# Tuning an antibody against the CBM20 domain of glucoamylase P

The target is the CBM20 domain of glucoamylase P from Amorphotheca resinae, a member of a family of starch-binding modules.

Target sequence: VTSSCQVSITFNINATTYYGENLYVIGNSSDLGAWNIADAYPLSASAYTQDRPLWSAAIPLNAGEVISYQYVRQEDCDQPYIYETVNRTLTVPACGGAAVTTDDAWMG

Starting antibody Fv: VH: QVQLVQSGAEVKKPGSSVKVSCKASGGSLKTSAIHWVRQAPGQGLEWIGRIIPVNDEANYNQKFKGRATITADKSTSTAYMELSSLRSEDTAVYYCARTLNVYGLLLKYWGQGTLVTVSS VL: QIQLTQSPSSLSASVGDRVTITCSASSSVRYIYWYQQKPGKAPKAWIYYTSKLASGVPSRFSGSGSGTDYTLTISSLQPEDFATYYCQQYEDGPPTFGGGTKVEIK

The site combines strand residues, including N22, Y24 and W55, with loops that carry Y19, the stretch from A38 to S46, and an acidic run from E75 to Q79.

Binder residues are marked HC (heavy chain) or LC (light chain), and unmarked residues belong to the target. Numbering is sequential along each chain and follows no antibody scheme. Structures and outcomes alike are computed, not measured: each swap is judged by how its predicted interface rates. Every variant is built on and compared with the best design so far, the incumbent.

## 1. HC G104K

Problem: The starting design has no reliable pose, so HC G104 in CDR-H3 has no known partners. What does lysine do here?

Solution: The variant ranks lower, and the start remains the incumbent. The pose is still uncertain, so contacts cannot explain the loss.

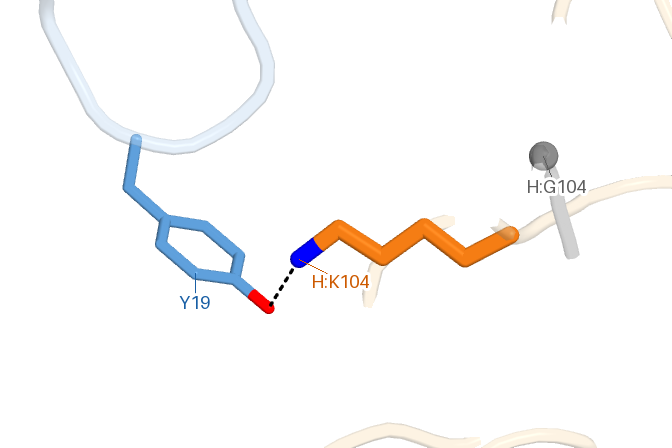
HC G104K near target Y19, with the old binder overlaid on the new pose, the old side chain gray, the new one orange and the target blue. Here and below, any dashes link polar atoms that lie close in one sampled model; some don't hold up in repeat predictions, and the text doesn't count them.

## 2. HC N55W + HC L100K + HC N101T

Problem: HC N55 in CDR-H2 becomes tryptophan, while HC L100 and HC N101 in CDR-H3 become lysine and threonine. None has dependable contacts yet. How does the trio fare?

Solution: Computed binding goes up sharply, making this the incumbent. HC W55 lies against target P42, L43 and S44. HC K100 hydrogen-bonds to the C77 backbone, and HC T101 to N22. Anchoring separate patches probably settles the pose, though no single swap can take the credit.

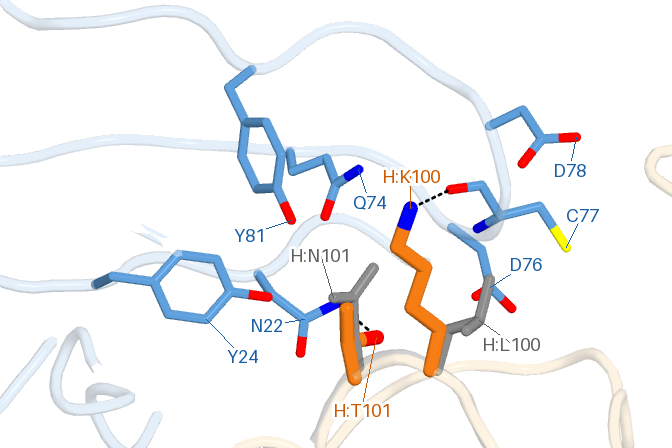
HC N101T and HC L100K among target N22, Y24, D76 and C77.

## 3. HC Y103G

Problem: HC Y103 in CDR-H3 touches target N22, S44, A45 and W55. It hydrogen-bonds to the A45 backbone, and its own backbone bonds to N22. What happens with glycine?

Solution: The variant is predicted to bind more weakly and is dropped. Only the backbone bond to N22 survives at this position, suggesting that the ring's contacts matter.

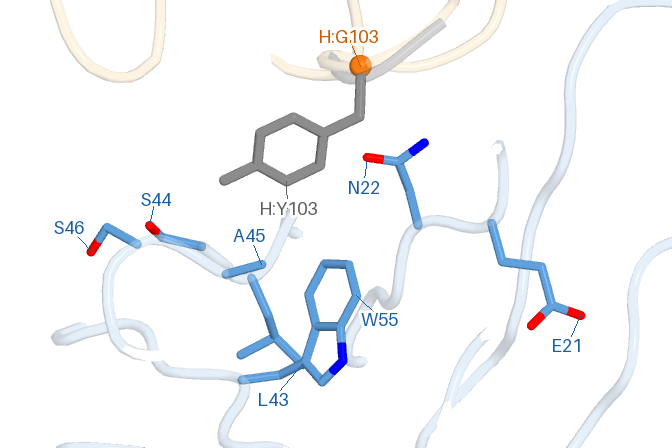
HC Y103G beside target N22, S44, A45 and W55.

## 4. HC L106K

Problem: HC L106 in CDR-H3 rests on target C77 and bonds to D76 through its backbone. How does lysine compare?

Solution: Computed binding is about unchanged, and the incumbent stays. HC K106 keeps those contacts and adds a salt bridge to D78, but HC K100 loses its bond to C77. These may cancel, and exposed salt bridges often yield little because water already satisfies both charges.

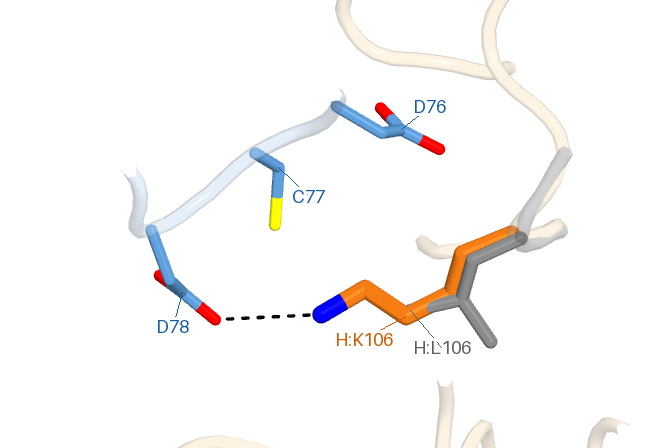
HC L106K with target D76, C77 and D78.

## 5. HC V102I

Problem: HC V102 in CDR-H3 sits against target P42. What does the extra carbon of isoleucine do?

Solution: The swap is predicted to impair binding, so valine stays. HC I102 still meets P42, but HC K100 lets go of C77 and HC L105 loses its backbone bond to D76. The added bulk may nudge CDR-H3 out of place.

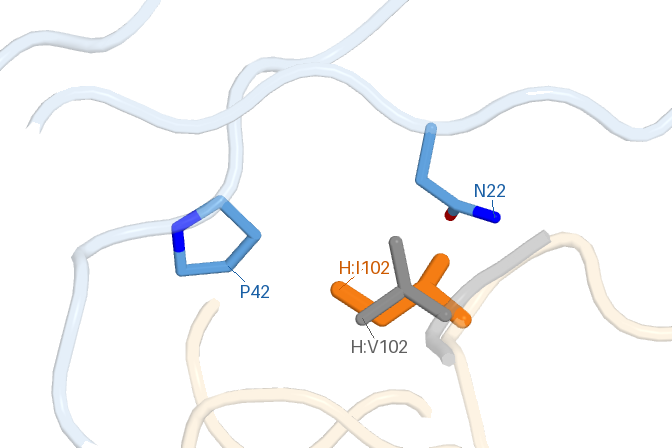
HC V102I near target N22 and P42.

## 6. HC G104D + HC L106E + LC Y49N

Problem: HC G104 grazes target N22 and D76, and HC L106 contacts D76 and C77. LC Y49 in CDR-L2 leans on D76 and bonds to its backbone. What follows when they become aspartate, glutamate and asparagine?

Solution: The predicted loss is large, and the incumbent stands. No reliable pose remains. Repulsion between the new carboxylates and the acidic loop is plausible, but cannot be separated from the loss of the tyrosine or of glycine's flexibility.

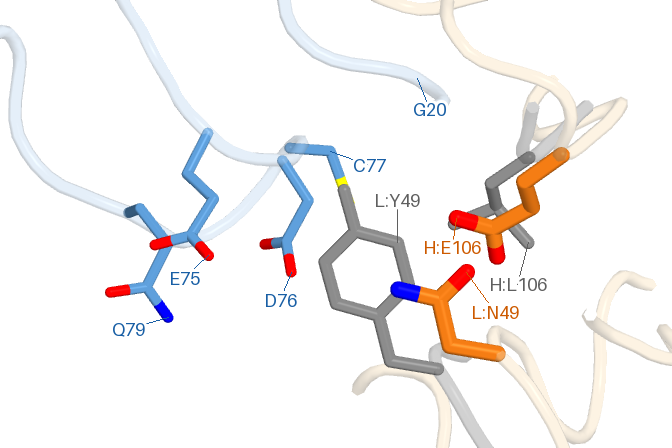
LC Y49N and HC L106E around target E75, D76, C77 and Q79.

## 7. LC E91D

Problem: LC E91 in CDR-L3 only brushes target Y19. What comes of shortening it to aspartate?

Solution: The variant ranks about level and is not kept. LC D91 bonds to Y19 through its backbone, and HC K100 gains a salt bridge to D78. These additions apparently bring little net benefit.

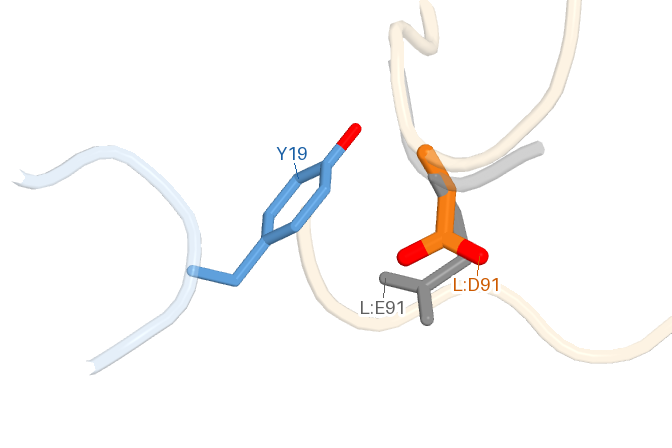
LC E91D beside target Y19.

## 8. HC K100I + HC L106K + LC E91L

Problem: HC K100 holds target C77, HC L106 contacts D76 and C77, and LC E91 skims Y19. How do isoleucine, lysine and leucine serve in their places?

Solution: Predicted binding hardly moves, so the incumbent remains. HC I100 rests on D76, HC K106 pairs with D78, and LC L91 lies against Y19, while HC L105 and LC Y90 lose contacts with Y19. This looks like an even trade, though individual effects are hidden.

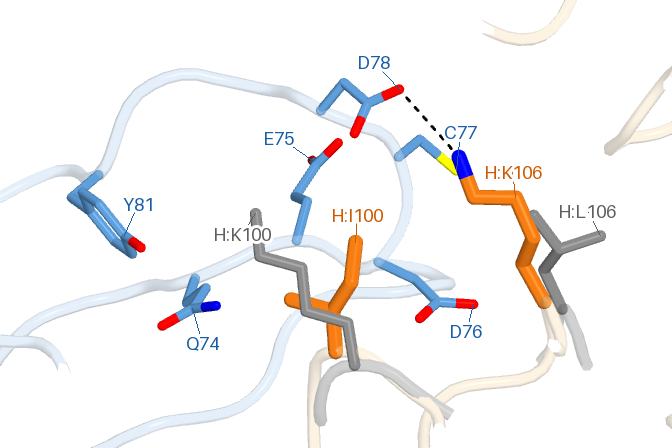
HC K100I and HC L106K along target E75, D76, C77 and D78.

## 9. HC K30L + HC T31L + LC Y49K

Problem: In CDR-H1, HC K30 bonds to the backbones of target D31 and D39 and touches Y41, while HC T31 meets Y24. LC Y49 contacts D76. What if the first two become leucine and the third lysine?

Solution: Computed binding holds roughly steady, and the swaps are not carried forward. HC L30 has no lasting partner, HC L31 touches P42, and LC K49 forms a salt bridge with E75. The new contacts may offset those given up.

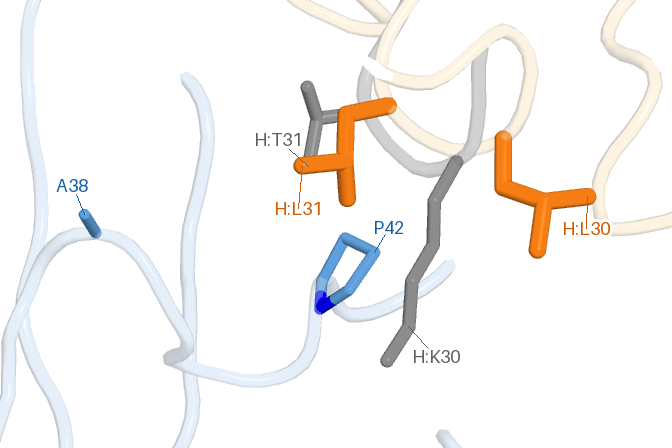
HC K30L and HC T31L near target A38 and P42, with the old binder overlaid on the new pose.

## 10. HC L106I

Problem: HC L106 still touches target C77 and bonds to D76 through its backbone. What does its isomer, isoleucine, do?

Solution: This variant is predicted to bind more tightly and becomes the incumbent. HC I106 trades those contacts for packing against D76. HC K100 gains a bond to the E75 backbone, and the HC T31 backbone gains one to Y24. Branching closer to the main chain may seat the loop better, although those same bonds also appear with HC Y103G and cannot be the whole explanation.

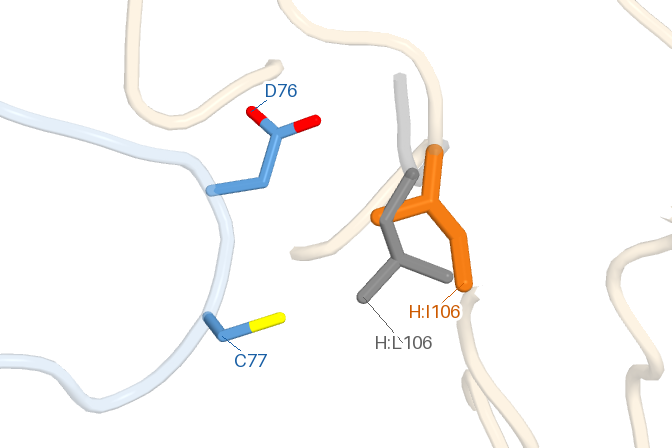
HC L106I with target D76 and C77.

## 11. LC E91Y

Problem: LC E91 makes only glancing contact with target Y19. How does a tyrosine fare there?

Solution: It ranks far lower and is discarded. LC Y91 makes the same backbone bond to Y19 as aspartate does, while HC K30 loses its bond to D31 and HC T31 its bond to Y24. Aspartate is tolerated here, as is leucine in combination, so the larger ring may tilt the antibody and loosen CDR-H1.

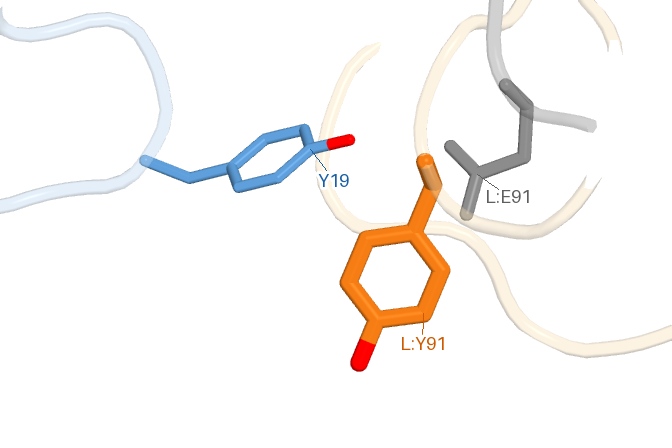
LC E91Y beside target Y19.

## 12. HC K30E

Problem: HC K30 bonds to the backbones of target D31 and D39 and lies along D39 and Y41. What does reversing its charge do?

Solution: Computed binding goes down, and lysine stays. HC E30 finds no stable contact, the pose shifts, and HC T31 leaves Y24 and D39. Leucine also loses this position's contacts in variant 9, without a net penalty, so repulsion from the target's aspartates may be the added cost.

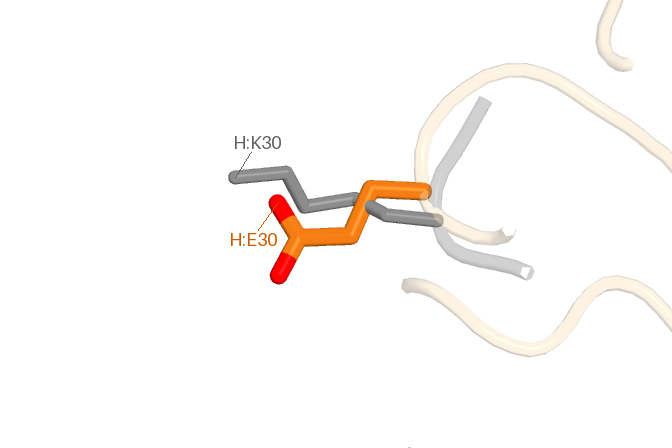
HC K30E with the old binder overlaid on the new pose and no target residue near enough to draw.

## 13. HC Y103N

Problem: HC Y103 spans target N22, S44, A45 and W55. What happens with asparagine, which is smaller and can also hydrogen-bond?

Solution: A large predicted loss leaves the incumbent in place. The binder can no longer be placed reliably. Together with the glycine result, this suggests that the patch needs tyrosine's reach and broad surface.

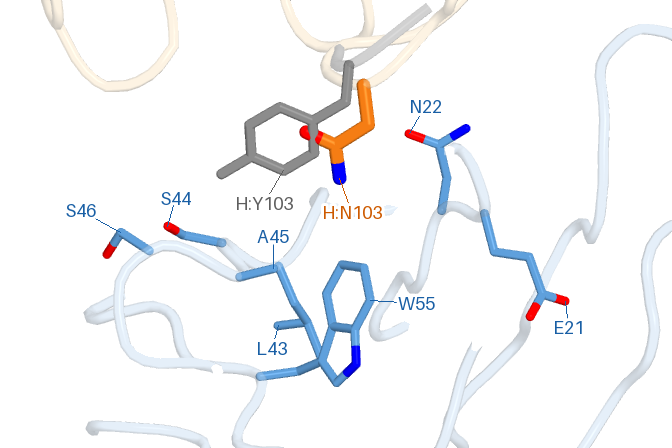
HC Y103N beside target N22, S44, A45 and W55.

## 14. HC K100G

Problem: HC K100 now bonds to the backbones of target E75 and C77 and rests against E75 and D76. What is the effect of glycine?

Solution: The variant is predicted to bind more weakly and is set aside. HC G100 scarcely reaches D76. Since isoleucine is tolerated in variant 8, lost bulk or added flexibility may matter as much as charge, although that variant supplies another lysine nearby.

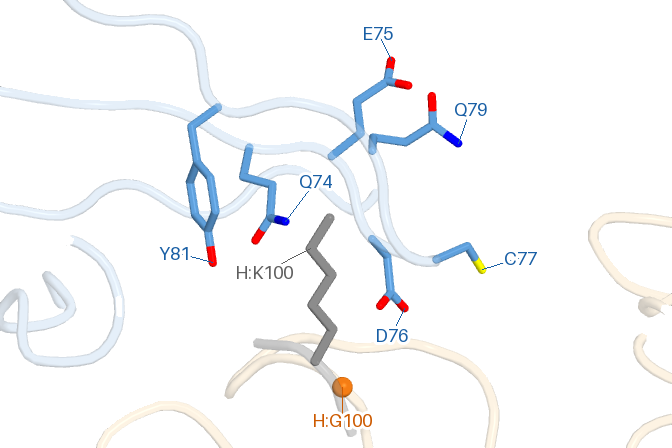
HC K100G among target E75, D76, C77 and Y81.

## 15. LC Y48I

Problem: LC Y48, a framework residue, lies against target D76 and C77. How does isoleucine compare?

Solution: The variant ranks lower, so tyrosine is retained. LC I48 merely grazes D78, and a new salt bridge from LC K52 to D78 does not make up the difference. The shorter side chain probably cannot cover the loop as the ring does.

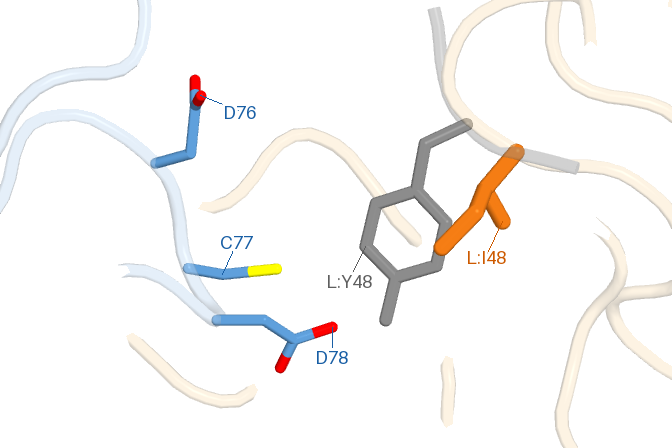
LC Y48I with target D76, C77 and D78.

## 16. LC A54L

Problem: LC A54 in CDR-L2 has no consistent contact with the target. What does leucine change?

Solution: The swap is predicted to improve binding and joins the incumbent. LC L54 reaches C77, HC K100 settles against C77 and Y81, and LC Y48 hydrogen-bonds to Q79. Closer packing around this loop seems to outweigh a lost salt bridge between HC K108 and D78.

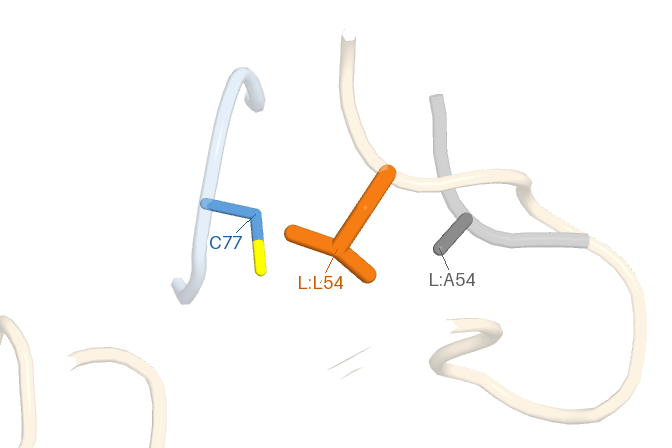
LC A54L beside target C77.

## The resulting design and its lessons

The best design is variant 16, which carries HC N55W + HC L100K + HC N101T + HC L106I + LC A54L. It ranks far higher than the start, and its interface is predicted with confidence.

Final sequence: VH: QVQLVQSGAEVKKPGSSVKVSCKASGGSLKTSAIHWVRQAPGQGLEWIGRIIPVWDEANYNQKFKGRATITADKSTSTAYMELSSLRSEDTAVYYCARTKTVYGLILKYWGQGTLVTVSS VL: QIQLTQSPSSLSASVGDRVTITCSASSSVRYIYWYQQKPGKAPKAWIYYTSKLLSGVPSRFSGSGSGTDYTLTISSLQPEDFATYYCQQYEDGPPTFGGGTKVEIK

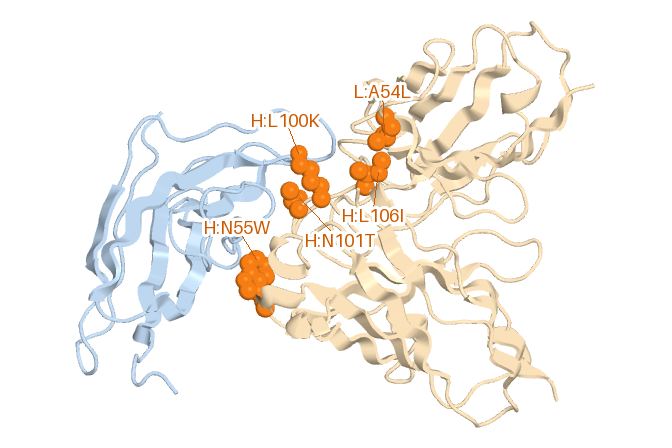
The whole final complex, with the target pale blue, the binder pale orange and side chains that differ from the start as orange spheres.

The predictions favor an interface centred on CDR-H3. They call for tyrosine at HC 103 against target N22, A45 and W55, and for valine over isoleucine at HC 102 against P42. A small polar HC T101 bonds to N22, and a broad aromatic HC W55 covers P42 to S44, though neither is tested alone. At the edge, HC K30 and HC T31 hold the patch around D39 and Y24.

Along the acidic loop, the predictions favor close fit and bonds to the target backbone over extra salt bridges. That means a long lysine at HC 100, a branched isoleucine at HC 106, an aromatic ring at LC 48 and a leucine at LC 54 that reaches C77. They disfavor shrinking HC 100, HC 103 or LC 48, placing a bulky ring at LC 91, and adding negative charge at HC 30 or, less certainly, opposite the acidic loop.